The target is a bacterial carrier domain-containing protein.

Target sequence: MAISSETENRVLRVIAANVAEIMPNVDASAVSIDGRLADYGCNSIDRADIVWKTLEDLQLEIPVVEFSGVSDIRGLTELLCRHLEAR

Starting nanobody, numbered sequentially along the chain: QVQLQESGGGLVQPGGSLRLSCAASGFTFSDSYMSWVRQAPGEGREWVSYINSNGGRKYYARSVKGRFTIARDNVKNTLYLLMDSLKSDDTAVYYCARVNLEDLEGLPFDHWGQGTQVTVSS

Folding the sequences together gives this model.
Amino acid sequence: MAISSETENRVLRVIAANVAEIMPNVDASAVSIDGRLADYGCNSIDRADIVWKTLEDLQLEIPVVEFSGVSDIRGLTELLCRHLEAR
Amino acid sequence: QVQLQESGGGLVQPGGSLRLSCAASGFTFSDSYMSWVRQAPGEGREWVSYINSNGGRKYYARSVKGRFTIARDNVKNTLYLLMDSLKSDDTAVYYCARVNLEDLEGLPFDHWGQGTQVTVSS
């Protein structure tokens, strides 16, 4: 089943809010699905905080192996959307 | 070399409580980000909880939020998981894992303990 644009927008909104919370110099509206967290000044510590906070916010439980190779915001968004839609 | 050693598992009745410990050595524990991950029989490894280096940020999987508490003692280099209101679905091997902060395109954890068994049965 294709990922709905509503689910994609919800996930991106949560990611963007968490980027802005952890990176106070970043406005949530500036976060693009086509970007990388590093583009917003996130180091590896910031990225870990953002990813795990996003999992908690979305109430997701994702097998650890599925995170391999997730390197940008689009990849993270698509992974999270697949699990939200599979509920 | 990095070493993580879990303890505190056992057999417990539904509704019971356990405290898991993970002794860390071979790295600067106070700089690390840590997680508990579990694996039920026949299943993949599933993250349970996450804690940043000073304990100021803690996150939980939906299935354990409100029942489990992650904690750390950076003086004793020990990670904890306090488990309350245990259910049969919590039966698993529980692993202490160090979050991979150096290779973001690799696996999310770069070192694992040997695991401790938690069995919840009536």
């Amino acid at each position: 089943m294709a990922i709905s644009s509503e689910t994609e927008n919800r996930v991106l909104r949560v990611i963007a809010a968490n980027v802005a919370e952890i990176m106070p110099n970043v406005d949530a509206s500036a976060v693009s699905i086509d970007g990388r967290l590093a583009d917003y000044g996130c180091n590896s510590i910031d990225r870990a905080d953002i990813v795990w906070k996003t999992l908690e916010d979305l109430q997701l439980e994702i097998p650890v192996v599925e995170f391999s190779g997730v390197s940008d915001i689009r990849g993270l968004t698509e992974l999270l959307c697949r699990h939200l839609e599979a509920r | 070399q990095v070493q993580l050693q879990e303890s505190g598992g056992g057999l417990v009745q539904p509704g019971g409580s356990l405290r898991l410990s993970c002794a860390a050595s071979g790295f600067t524990f106070s700089d690390s980000y840590m997680s508990w991950v579990r694996q039920a029989p026949g299943e993949g490894r599933e993250w349970v909880s996450y804690i940043n280096s000073n304990g100021g940020r803690k996150y939980y999987a939906r299935s354990v939020k409100g029942r489990f508490t992650i904690a750390r003692d950076n003086v004793k280099n020990t990670l904890y998981l306090l488990m309350d209101s245990l259910k049969s679905d919590d039966t698993a091997v529980y692993y202490c894992a160090r979050v991979n902060l150096e290779d973001l395109e690799g696996l999310p954890f770069d070192h694992w303990g040997q695991g401790t068994q938690v069995t919840v049965s009536s």

All structures and outcomes below are computed predictions that no measurement has verified.

Step 1. What R57L does, basically, is reduce predicted binding. The mutation replaces a positively charged side chain in the binder's CDR2 with a hydrophobic one. Neither version can be placed reliably on the target, so no contact explains the loss. The starting design remains the template, the best design so far, on which the next mutation is made.

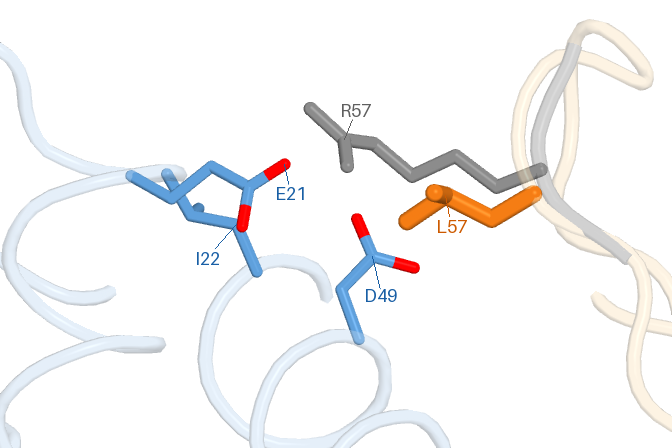
Binder mutation R57L, with the old side chain in gray, the new one in orange, and target residues E21, I22 and D49 in blue. Here and below, any dashes link polar atoms that lie close in one sampled model; the discussion ignores those that don't recur across predictions.

Step 2. In the prediction, R57K renders the binder about as sticky toward the target as before. The binding geometry is still uncertain, but lysine keeps the positive charge that leucine removes, which suggests that charge matters here. The template is unchanged.

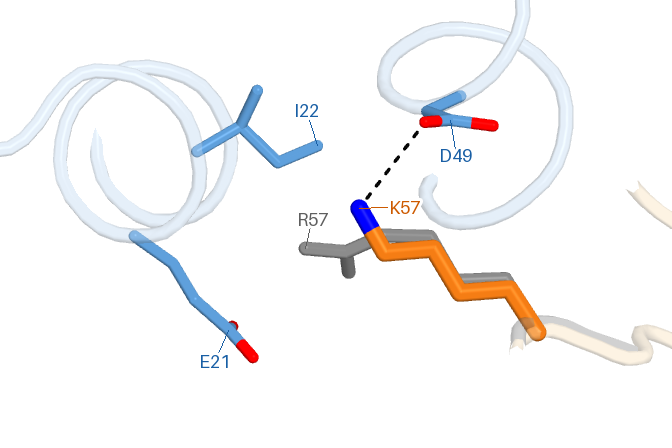
R57K with target residues E21, I22 and D49.

Step 3. If the binder is given N54D, it will likely bind the target much as it did. The new aspartate in CDR2 finds no consistent partner on the target, which may be why its negative charge matters little. The mutation is not kept.

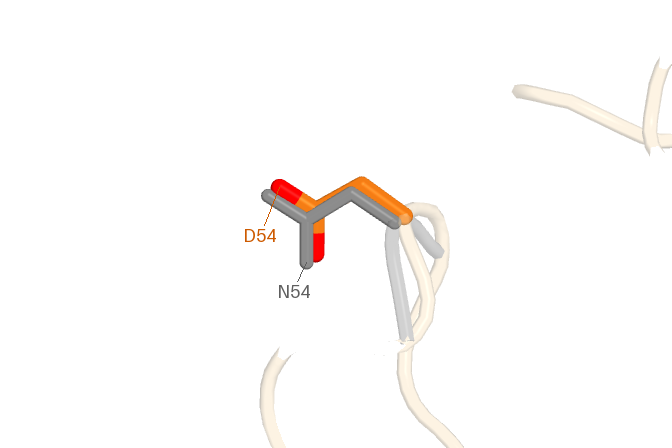
N54D, with no target residue near enough to be drawn.

Step 4. If we introduce R57I, we can expect looser binding. There is no dependable complex to inspect, but isoleucine, like leucine, gives up the charge for a branched hydrocarbon. The template keeps R57.

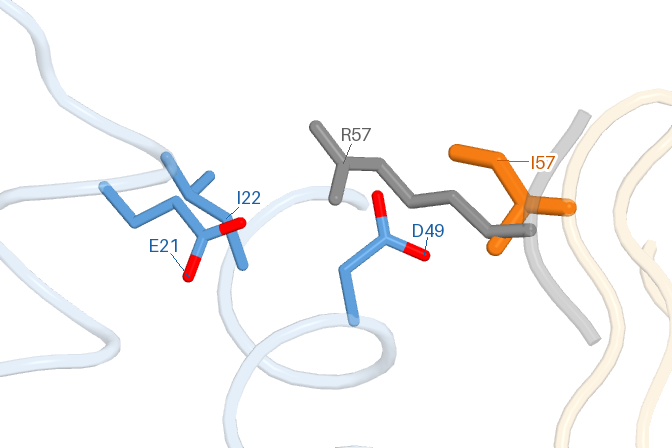
R57I with target residues E21, I22 and D49.

Step 5. Introducing Y33W into the binder lowers its predicted affinity for the target. Tryptophan may be too bulky for this CDR1 position, although that is a guess while the binder's placement is unresolved. The mutation is dropped.

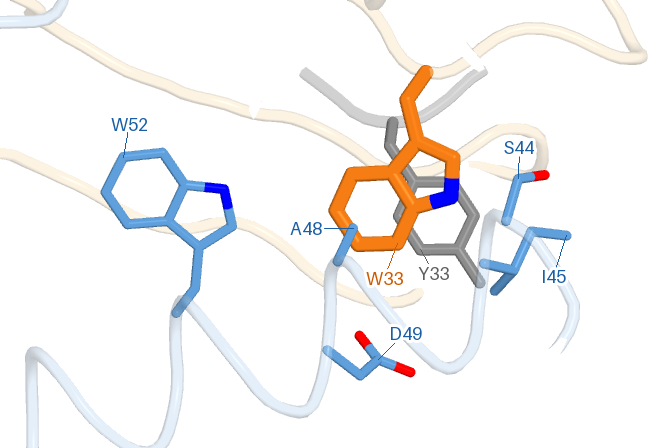
Y33W with target residues S44, I45, A48, D49 and W52.

Step 6. R57T leaves the binder's modelled hold on the target looser than the template's. Again, no contacts can be trusted. Threonine is polar but neutral, so polarity alone seems a poor substitute for the long, positive side chain of arginine or lysine. The template stands.

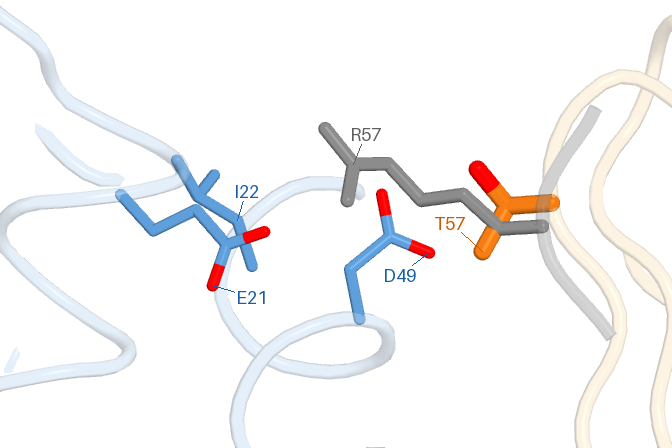
R57T with target residues E21, I22 and D49.

Step 7. What L107G does is boost predicted binding. The binder now takes up a defined position on the target, with G107 in CDR3 only grazing target S68. So faint a contact hardly explains the gain. More plausibly, removing the leucine relieves crowding, or glycine lets the loop adopt a shape that fits. The L107G design becomes the template.

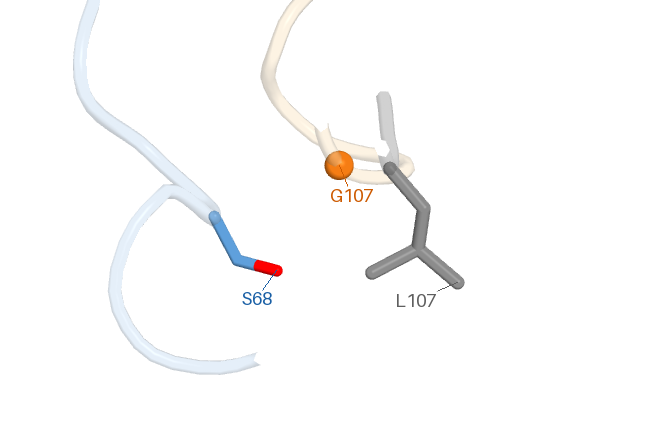
L107G with target residue S68.

Step 8. As modelled, F109Y renders the binder stickier toward the target. Both the old and the new CDR3 ring rest against target W52 and V64. Tyrosine preserves that aromatic packing and adds a hydroxyl, but no new hydrogen bond to the target appears, so the contacts leave the gain unexplained. The template is now L107G/F109Y.

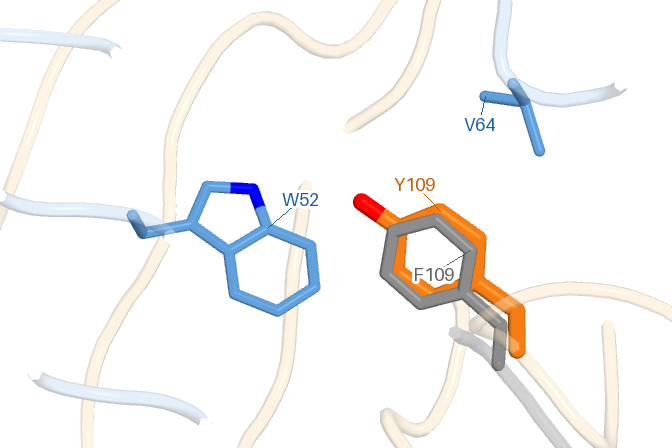
F109Y with target residues W52 and V64.

Step 9. If the binder is given Y33S, it will likely bind the target better. The tyrosine lies against I45 and A48 on a target helix, whereas serine only brushes I45. Given the loss with tryptophan, a reasonable inference is that a small residue here lets the rest of the binder settle more comfortably. Y33S joins the template.

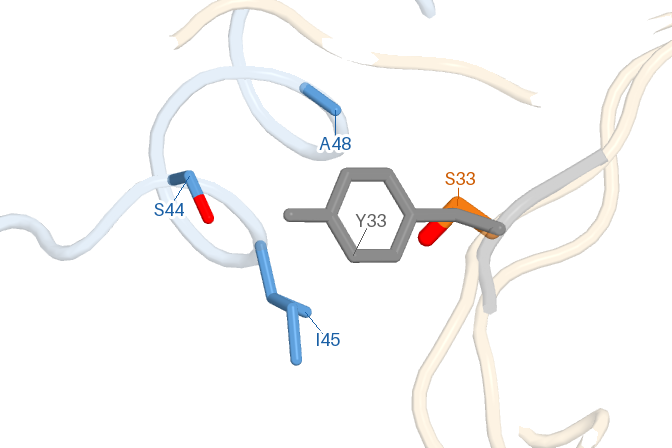
Y33S with target residues S44, I45 and A48.

Step 10. If we introduce L101F, the prediction is looser binding. In CDR3, phenylalanine meets the same target residues as leucine (R47, A48, V51 and W52) and adds backbone hydrogen bonds to target S44 and R47. Elsewhere, binder K65 loses its packing against target E56. The rigid ring may fit this patch only by shifting the binder, at a cost the new bonds do not repay. The mutation is not kept.

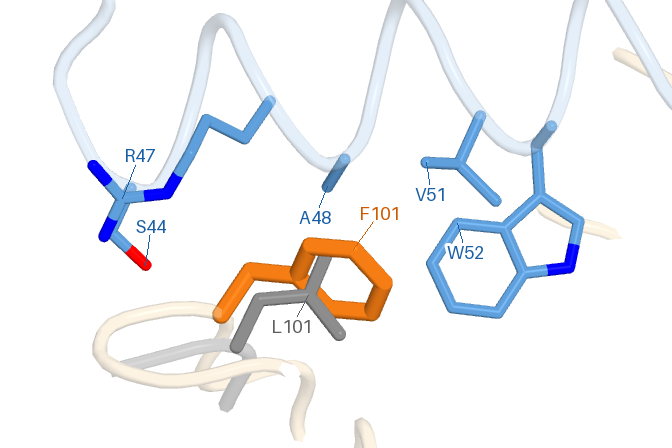
L101F with target residues S44, R47, A48, V51 and W52.

Step 11. Introducing Y50T into the binder sharply lowers its computed affinity. Y50, in CDR2, lies across target A48, D49 and W52 and hydrogen-bonds to both the side chain and the backbone of D49. The shorter threonine reaches only W52, which it touches and hydrogen-bonds to.

The effects spread. Binder R57 loses its salt bridge to target D49, binder W47 leaves target L55, and the backbone hydrogen bond between binder R45 and target V64 breaks. New contacts from binder Y59 to target D49, and from the binder's L101 backbone to target S44, do not compensate. Y50 appears to anchor the surrounding interface, and it stays in the template.

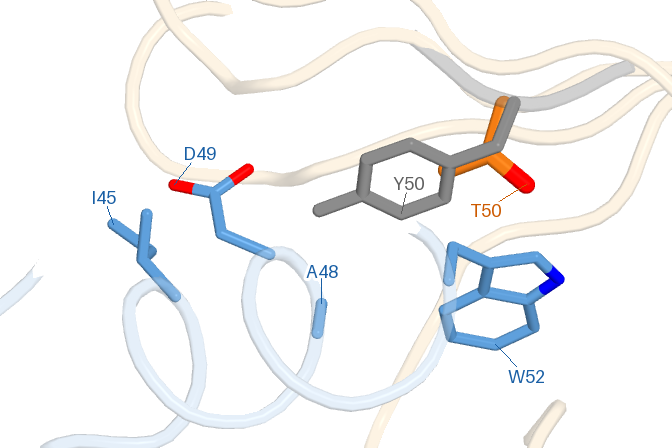
Y50T with target residues I45, A48, D49 and W52.

Step 12. P108A leaves the binder's predicted grip weaker than the template's. The CDR3 proline nestles against target W52, V64 and F67, while alanine retains only W52. Binder R62 also trades a backbone hydrogen bond to target E61 for a hydrogen bond to target Q59. Proline probably both fills the hydrophobic patch and stiffens the loop. P108 is retained.

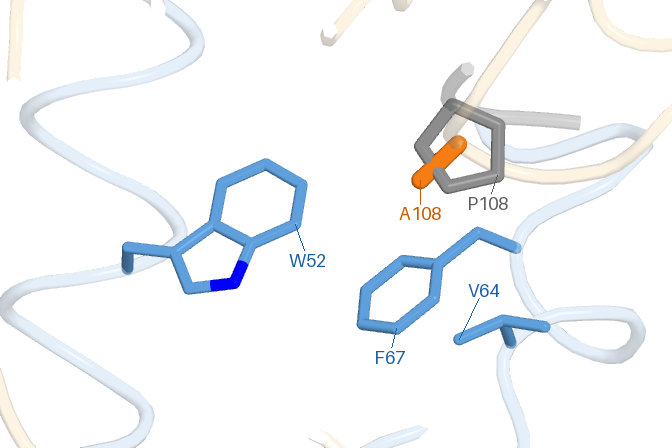
P108A with target residues W52, V64 and F67.

Step 13. What Y50K does is greatly reduce expected binding. With the tyrosine's packing and hydrogen bonds removed, the binder no longer has a reliable placement at all. Lysine could in principle pair with target D49, but this result and the threonine one suggest that the site needs a ring with a hydroxyl at its tip. The template is unchanged.

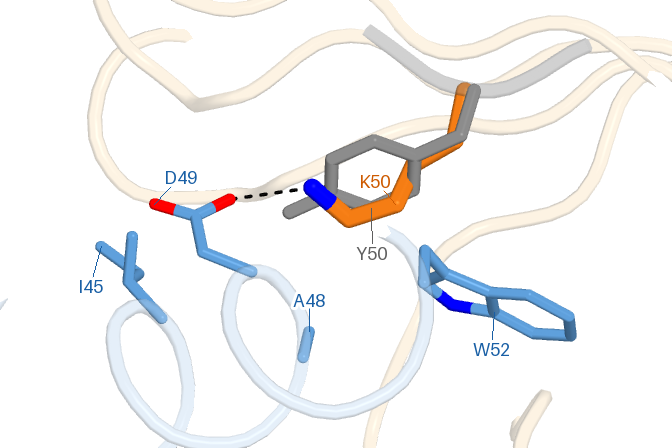
Y50K with target residues I45, A48, D49 and W52.

Step 14. In the prediction, Y109L renders the binder less sticky toward the target. Leucine still touches target W52 and V64, but binder K65 no longer rests on target E56. A flat ring may suit this surface better than a branched side chain, with tyrosine preferred over phenylalanine. The template keeps Y109.

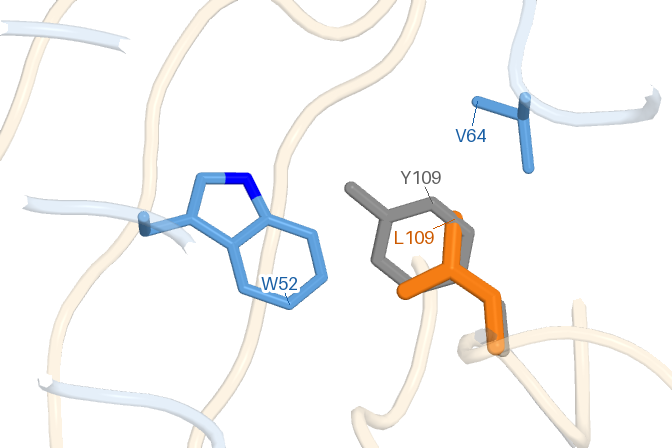
Y109L with target residues W52 and V64.

Step 15. Given L101M, the binder is predicted to bind the target better. Methionine keeps leucine's contacts with target R47, A48, V51 and W52, and adds packing and a backbone hydrogen bond to target S44, although binder L104 slips off target V70. Phenylalanine also makes the S44 bond, so that bond alone is unlikely to be the reason. The flexible, unbranched methionine probably follows the helix surface better than either alternative. L101M enters the template.

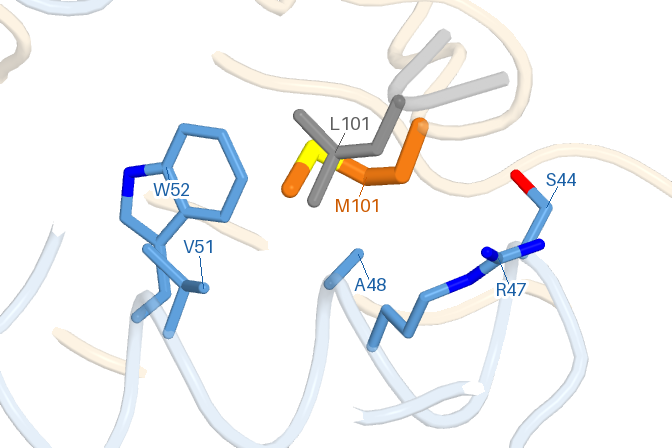
L101M with target residues S44, R47, A48, V51 and W52.

Step 16. If we introduce G106D, we can expect roughly steady binding. Glycine and aspartate alike only skim target S68, and the loss of packing between binder P108 and target V64 has no clear net effect. This CDR3 position seems to offer the new charge no partner. The mutation is not carried forward.

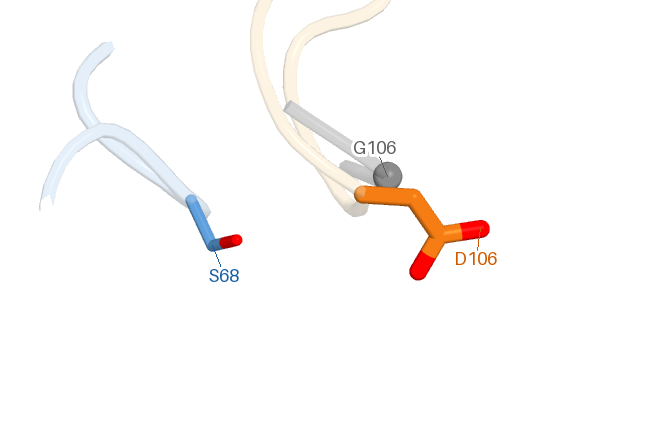
G106D with target residue S68.

The best design overall is Y33S/L101M/L107G/F109Y. It has a confidently modelled interface and is predicted to bind far better than the start.

Final sequence: QVQLQESGGGLVQPGGSLRLSCAASGFTFSDSSMSWVRQAPGEGREWVSYINSNGGRKYYARSVKGRFTIARDNVKNTLYLLMDSLKSDDTAVYYCARVNMEDLEGGPYDHWGQGTQVTVSS

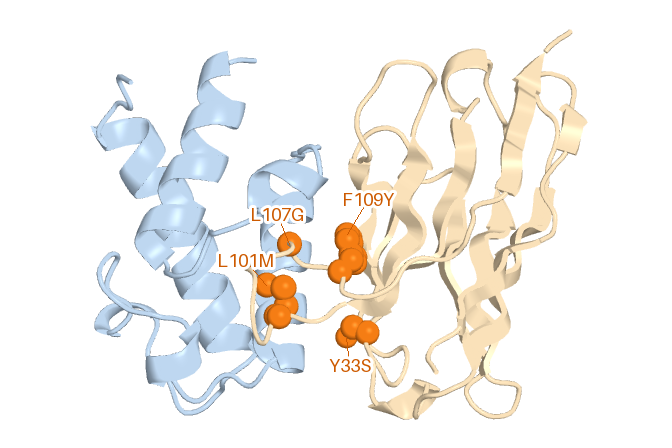
The whole final complex, with the target in pale blue, the binder in pale orange, and the side chains that differ from the start as orange spheres.

Against this target, the predictions favor a binder that surrounds target W52 and the neighboring V51, L55, V64 and F67 with well-fitted hydrophobic side chains. In CDR3, that means a flexible methionine at 101, a proline at 108 and an aromatic residue, preferably tyrosine, at 109. Binder W47, Y59, V99 and W112 add to this packing, though no step tests them.

The predictions also favor polar partners for the target's acidic residues. Binder position 50 is the most sensitive one tried, and calls for a tyrosine that both packs and hydrogen-bonds to target D49. Position 57 prefers a long, positive side chain: in the final complex, binder R57 forms salt bridges with target E21 and D49, which likely explains why lysine is the only tolerated replacement among those tried. Untested support comes from salt bridges joining binder K65 to target E56 and binder E102 to target R47, and from backbone hydrogen bonds joining binder R45 to target V64 and binder L104 to target G69.

Elsewhere on the binder, small residues are favored, with serine at 33 and glycine at 107. The predictions argue against bulk at those positions, a neutral residue at 57, a rigid ring at 101, and giving up the rings at 50, 108 or 109.